Student: This site on the bacterial ribosome maturation factor RimM mixes acidic side chains, exposed backbone and greasy patches. How does one small binder satisfy all three?

The target is: MNPEECFLLGTVRKPHGLRGELSIFLDVDDPGRYEHLESVLVELRQEDGSARLIPFFVESMRLTGPLTLMRLEGLGSLEEAEPFRGARLFLPLEALPPLKGDQFYYHEILGFRIVDEAMGPLGEITDVYELPAQDLIVMQYRESEILIPIQDEVVKGVDRTKRELYCHLPDGLLDIYLNS

The starting minibinder is: MRRYRRSSSSRISPDRIDDLLDRLADKFENAAAQGKSSSLAAFLELIIAQLGGARRRQQRRRRRRRRRRR

Predicted starting complex, target first:
């Protein structure tokens, strides 16, 4: 499974107990959506040093106080669970709930073209940087990467059919990036 | 409530932050030298402030992880 077609569900903190359970952290808005998860992709390092997403069936998930405990098929001992320590957990993007209206997931707008109210069609979105106080869109425009704050004053709308993100950028922004 | 939803934990690397800050510092200086509007300058300052804050937070987390390993 290509990692670009998946989203991060969470991480394995460590083995829990002696019978193959894993203590995990679900890094998502609503962990309860995944209480009945049937399968998961686990990022495991291969002998050649590369990482691959390997599918596993989930036998059970349970909440025990502050812990989320997951049992995968095939893991019955501490020794078998140990390689999973610190591993990242993924699901396919199709498992995300669809959003309506002008809401969007950041992964949805990758490849969308920004259309500015004054300047018209500009470049394509290549990345979104998640920062603690302010997320930034990266737009490739000609030879430059242009950073755009994600704020209601800047991001005005989205059209999934046309694959466009409508924005209001300050005058002269592009000139600064292009003239250096 | 939010119009924009994060899909997963996607973190910008410290090296990428440093690279972006270096390039933006030049662009900010050029804008000031050319007398560009105050709204454009404020826009660039916002971006620089956010990247700087993220760099400081990532540097603090790296120091904490290194101390835990020792």

Tutor: Each mutant probes that by editing the current lead, the best design so far. All structures, and all judgments that binding rises, falls or holds, are computed rather than measured.

Student: The binder's Arg16 hydrogen-bonds to target Tyr129 and pairs with Glu145, while its Leu24 rests against target Tyr177. Could R16N with L24F weaken the interaction?

Tutor: Yes, it is predicted to, and no reliable pose emerges. Short, neutral asparagine probably forfeits the salt bridge, though the bulkier phenylalanine may also matter.

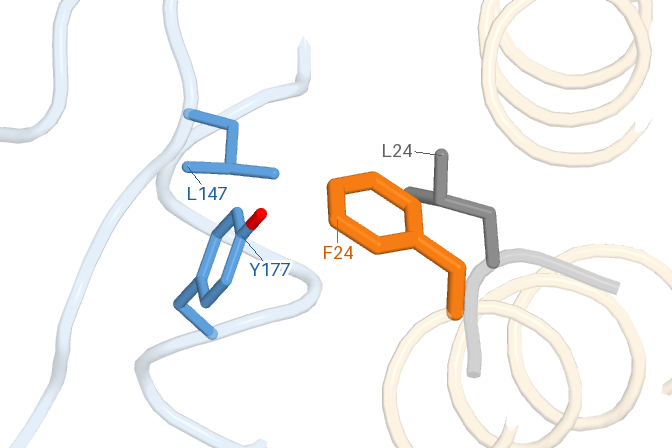
L24F near target Leu147 and Tyr177, with the old side chain gray, the new one orange and target residues blue. Each close-up shows one of several predicted models, with close polar atoms joined by dashes; a bond that most other predictions lack is treated as absent in the text.

Student: Binder Arg6 forms salt bridges with target Glu130 and Asp135, and binder Leu40 nestles against Pro170, Gly172, Leu173 and Ile176. Does R6I with L40F reduce affinity?

Tutor: Yes, predicted affinity falls. The binder's placement becomes uncertain, so lost charge pairing and crowding are only possible explanations.

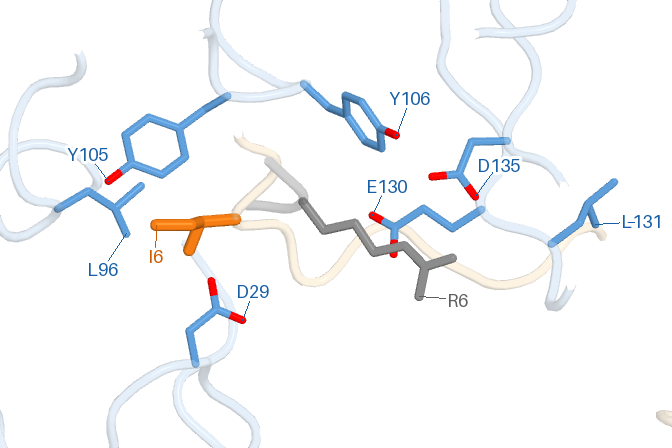
R6I laid onto the earlier pose, near target Tyr106, Glu130 and Asp135.

Student: Say we engineered R6E and R16K, replacing both of those salt-bridging arginines. Gain, loss, or no real change?

Tutor: No real change is predicted, so the current lead stays. The pose shifts, and Glu6 meets target Val28, Leu96 and the Asp29 backbone. Lys16 still pairs with target Glu145, suggesting that either positive side chain serves there.

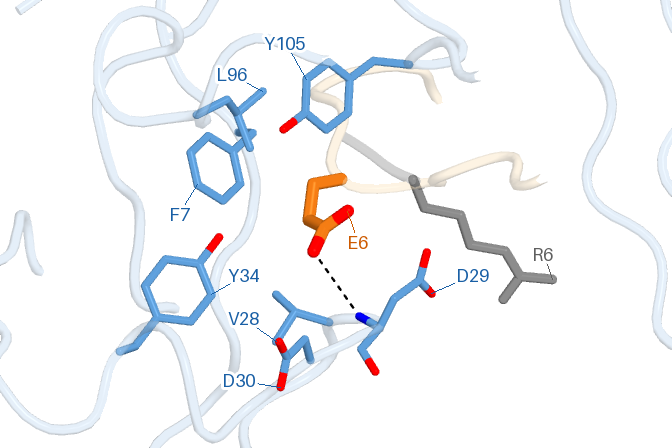
R6E near target Val28, Asp29 and Leu96, with the old binder laid onto the new pose.

Student: Binder Ser9 has no steady partner, and Leu51 touches target Leu136. Could S9Q with L51M weaken the interaction?

Tutor: Unlikely; modelled binding stays similar. Gln9 only grazes target Leu8, and Met51 makes no lasting contact. Gains and losses elsewhere may cancel.

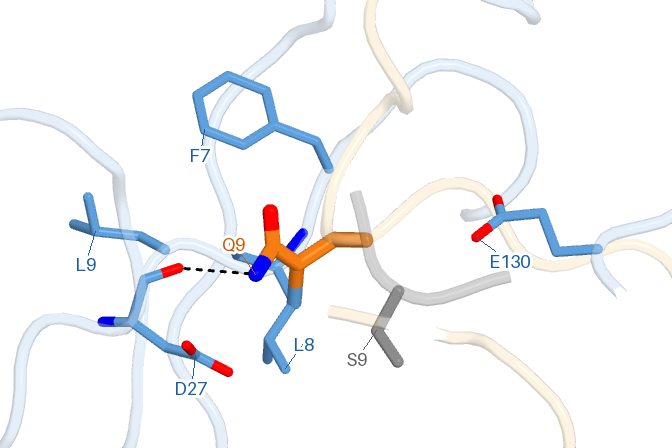
S9Q near target Phe7, Leu8 and Leu9.

Student: Binder Arg5 pairs with target Asp29, lies against Leu99 and Tyr105, and makes backbone hydrogen bonds with Phe104 and Tyr106. Does R5E reduce affinity when R16L also replaces target Glu145's partner?

Tutor: Yes, a reduction is predicted, with no dependable pose. Glutamate may repel target Asp29, and leucine cannot form a salt bridge.

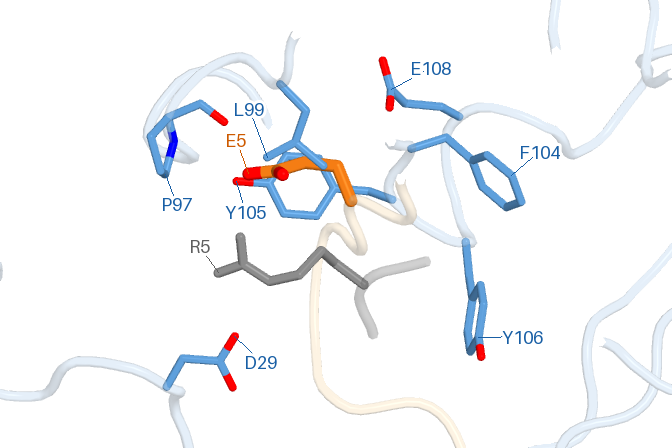
R5E laid onto the earlier pose, near target Asp29, Leu99 and Tyr105.

Student: Binder Tyr4 sits among target Phe104, Tyr106 and Ile150 and hydrogen-bonds to Asp152. Say we engineered Y4M, plus R5P in the same paired strand. Gain, loss, or no real change?

Tutor: No real change in computed binding. Met4 touches target Tyr106, and Pro5 touches target Leu96 and Tyr105 without the backbone pairing. The contacts don't explain this tolerance.

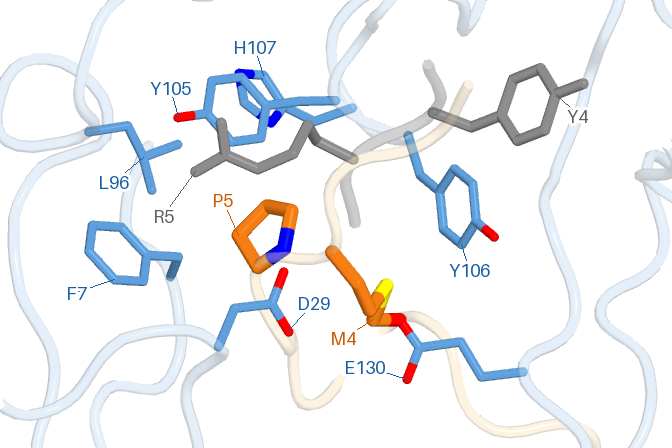
Y4M and R5P near target Leu96, Tyr105 and Tyr106, with the old binder laid onto the new pose.

Student: Binder Ser7 hydrogen-bonds to target His107, and Ile12 leans on target Tyr129. Could S7N with I12F weaken the interaction?

Tutor: Yes, weakening is expected, and no trustworthy pose remains. Either larger side chain might fit this binder loop poorly.

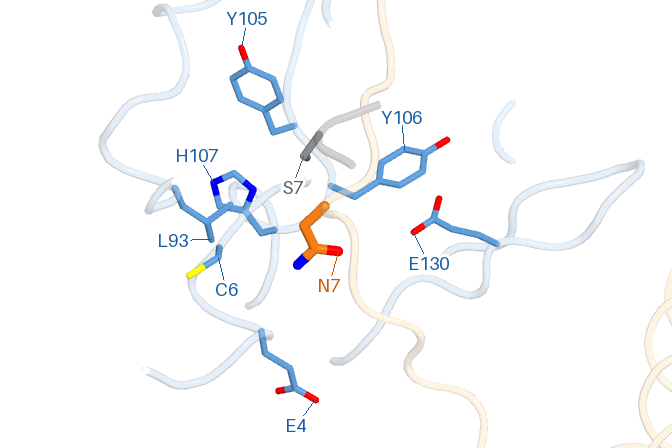
S7N near target Tyr105, Tyr106 and His107.

Student: Does S7M, at that same serine, reduce affinity alongside L40K, at the leucine covering target Pro170 and Leu173?

Tutor: No, predicted affinity holds. Met7 finds target Phe7 and Leu96, while Lys40 keeps target Gly172 and Ile176. Lysine's hydrocarbon stem may partly stand in for leucine.

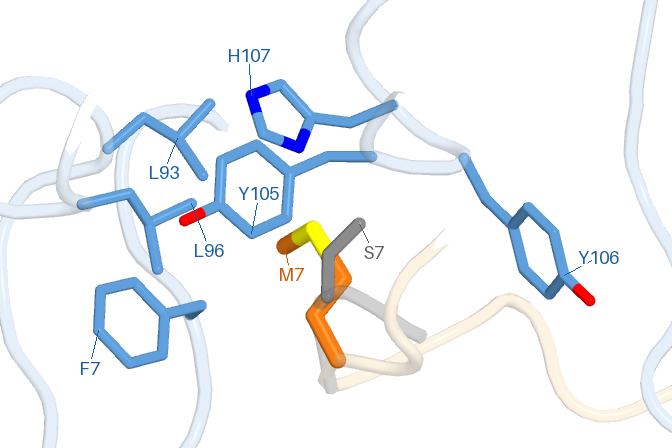
S7M near target Phe7, Leu96 and His107.

Student: Binder Met1 brushes target Gln103, while Ile47 fits against target Leu136, Leu147 and Pro149. Say we engineered M1T and I47W. Gain, loss, or no real change?

Tutor: A predicted loss, without a convincing pose. Tryptophan is plausibly too large for that patch, although the edits aren't separated.

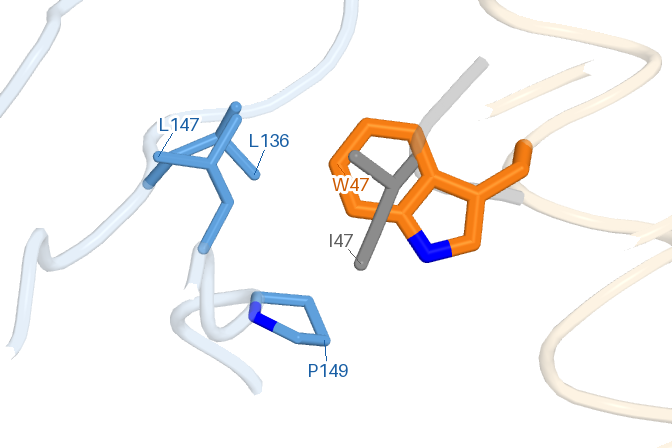
I47W near target Leu136, Leu147 and Pro149.

Student: Binder Phe43 contacts target Pro149, Pro170 and Leu173. Could F43W weaken the interaction, together with R5I at target Asp29's partner?

Tutor: Unlikely; it is predicted to strengthen it, and both edits enter the current lead. Ile5 gives up the salt bridge but preserves the packing and backbone pairing. Trp43 additionally reaches target Ile148, so its larger ring may fill this hydrophobic surface better. Neither edit can take sole credit.

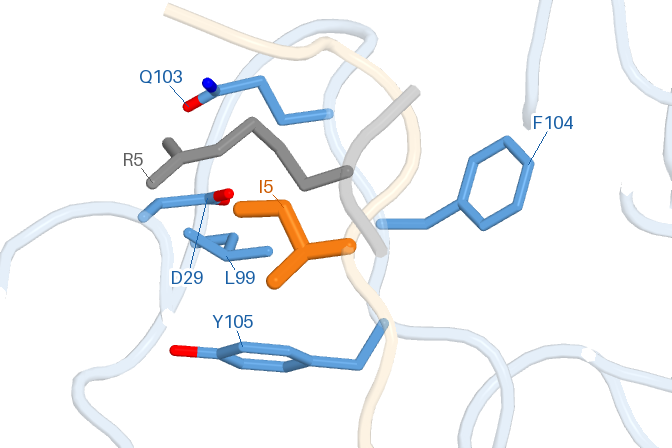
R5I near target Asp29, Leu99, Phe104 and Tyr105.

Student: Does I12M with L51F reduce affinity? The old residues touch target Tyr129 and Leu136, respectively.

Tutor: Yes, computed affinity drops. Met12 moves to target Asp127 and Val138, and Phe51 to target Leu131. Binder Arg16 loses its hydrogen bond to Tyr129 and binder Trp43 loses Ile148, so the rearrangement may cost more than it returns.

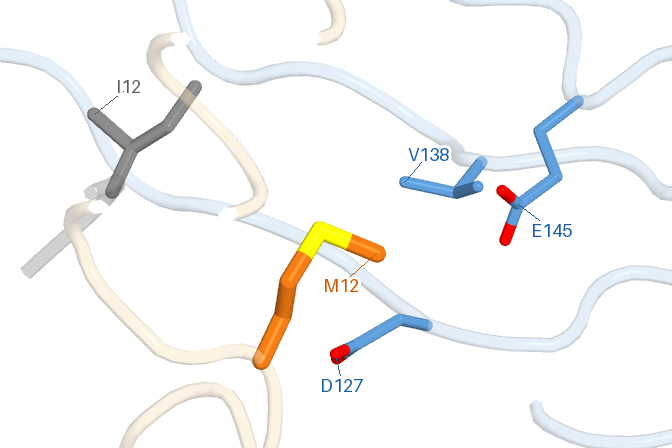
I12M near target Asp127, Val138 and Glu145, with the old binder laid onto the new pose.

Student: Binder Ser13 lacks a stable contact, and Asn30 just skims target Ser180. Say we engineered S13F and N30L. Gain, loss, or no real change?

Tutor: No real change is expected, so neither is kept. Phe13 finds no partner, and Leu30 reaches target Ile176 as binder Ala31 leaves it, perhaps an even trade.

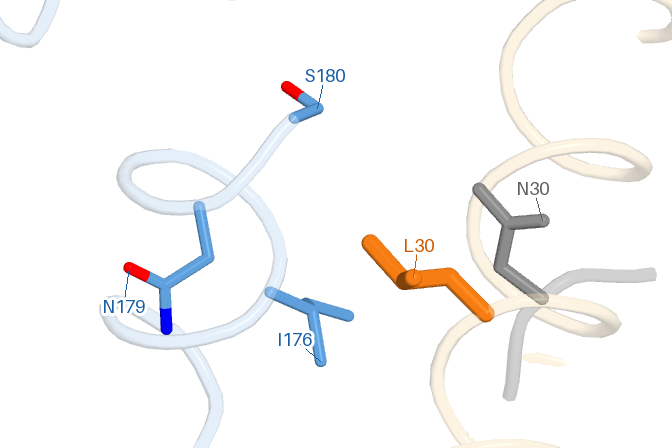
N30L near target Ile176, Asn179 and Ser180.

Student: Binder Arg6 pairs with target Glu130 and Asp135, and Ser7 now hydrogen-bonds to target Tyr106 and His107. Could R6W with S7N weaken the interaction?

Tutor: Yes, the modelled interaction weakens. Trp6 hardly reaches target Phe7, Asn7 has no steady contact, and binder Arg3 loses salt bridges. The loop apparently surrenders its polar network without compensation.

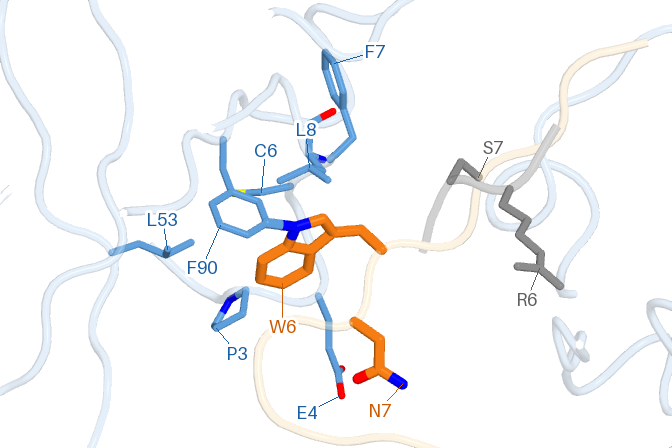
S7N and R6W near target Cys6, Phe7 and Phe90, with the old binder laid onto the new pose.

Student: Does N30L with Q34R reduce affinity? Asn30 only skims target Ser180, and binder Gln34 has no regular partner.

Tutor: No, predicted affinity rises, and both join the current lead. Leu30 and Arg34 lie against target Ile176, with Leu30 also meeting Ser180. Since N30L brought no gain beside S13F, Arg34 or the combination probably helps, by covering that isoleucine.

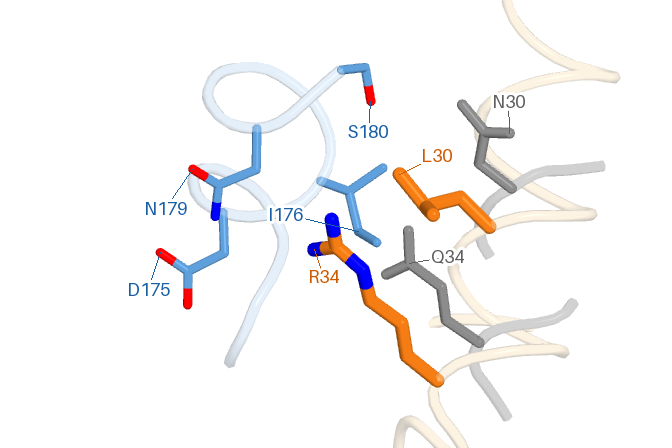
N30L and Q34R near target Asp175, Ile176, Asn179 and Ser180.

Student: Binder Leu20 tucks against target Tyr129 and Leu147. Say we engineered L20F, plus S13F at the unengaged serine. Gain, loss, or no real change?

Tutor: A large predicted loss, with no credible pose. S13F was tolerated earlier, so I suspect the ring at position 20 crowds its neighbours.

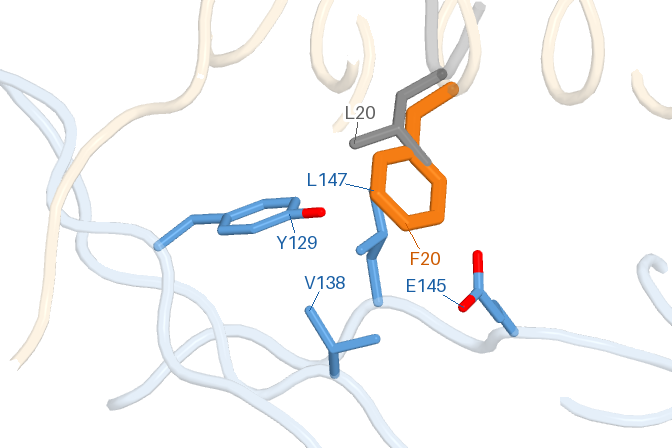
L20F near target Tyr129, Val138, Glu145 and Leu147.

Student: Binder Arg2 pairs with target Asp29 and bonds through its backbone to Gln103; binder Ser37 has no steady contact. Could R2A with S37P weaken the interaction?

Tutor: Unlikely; computed binding strengthens, and both are carried forward. Ala2 keeps the backbone bond, and Pro37 grazes target Asp171. Binder Lys27 and Arg34 gain hydrogen bonds to target backbone, and Arg34 pairs with target Asp175. Proline might steady the turn between the binder's helices, but its effect isn't isolated.

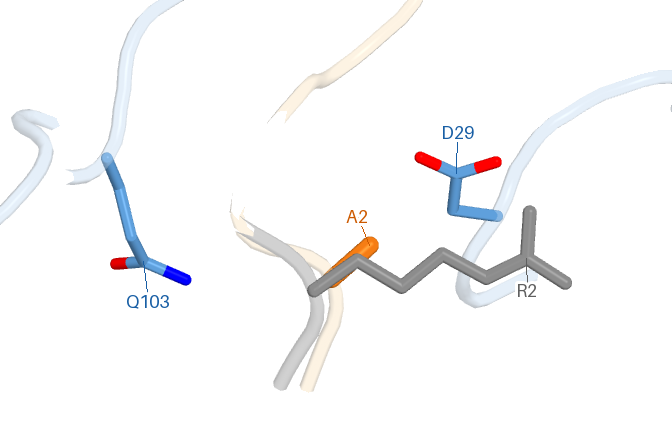
R2A near target Asp29 and Gln103.

Student: Binder Leu46 touches target Pro149, and Gln50 touches target Ala133 and Gln134. Does L46H with Q50V reduce affinity?

Tutor: No, it is predicted to raise it, so the current lead takes both. His46 retains target Pro149 and hydrogen-bonds to Gln134 and Gln151, while Val50 meets target Leu131, Gln134 and Leu136. Together they seem to match polar and greasy partners better.

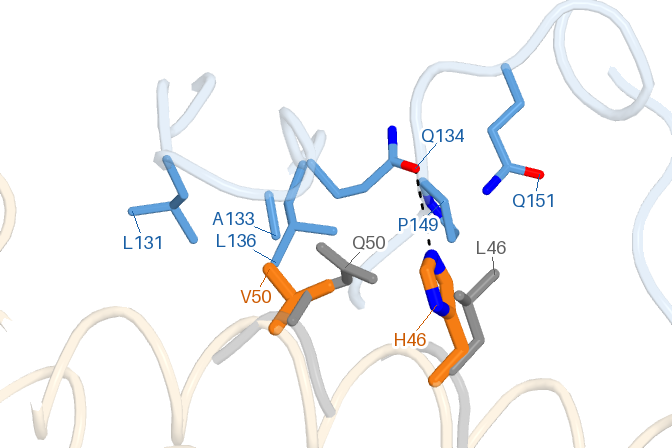
Q50V and L46H near target Leu131, Gln134, Leu136, Pro149 and Gln151.

Student: Which design comes out best overall?

Tutor: The one carrying R2A, R5I, N30L, Q34R, S37P, F43W, L46H and Q50V. It is predicted to bind far better than the start, with a confidently modelled interface.

Its sequence is: MARYIRSSSSRISPDRIDDLLDRLADKFELAAARGKPSSLAAWLEHIIAVLGGARRRQQRRRRRRRRRRR

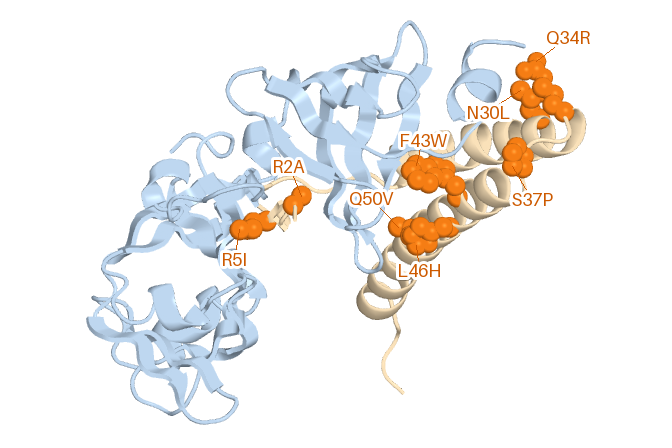
The final complex, with the target pale blue, the binder pale orange and side chains that differ from the start as orange spheres.

Student: So what does this target want from a binder?

Tutor: The predictions favor a binder strand paired with target Phe104 and Tyr106, with position 5 able to pack without a charge. Binder Arg6 and Ser7 supply polar contacts, though some replacements are tolerated, and position 16 does best with a positive charge facing target Glu145.

Along the binder's helices, they favor aliphatic Leu20 and Ile47 on target Leu147, a broad Trp43 near target Pro149 and Leu173, and Leu30 with Arg34 around target Ile176. Histidine at 46 suits the target's glutamines, and valine at 50 its leucines.

They discourage aromatic bulk at binder positions 20 and 47, asparagine at 7, neutral residues at 16, and larger replacements for Ile12. Because the edits come in pairs, each single-position preference remains an inference.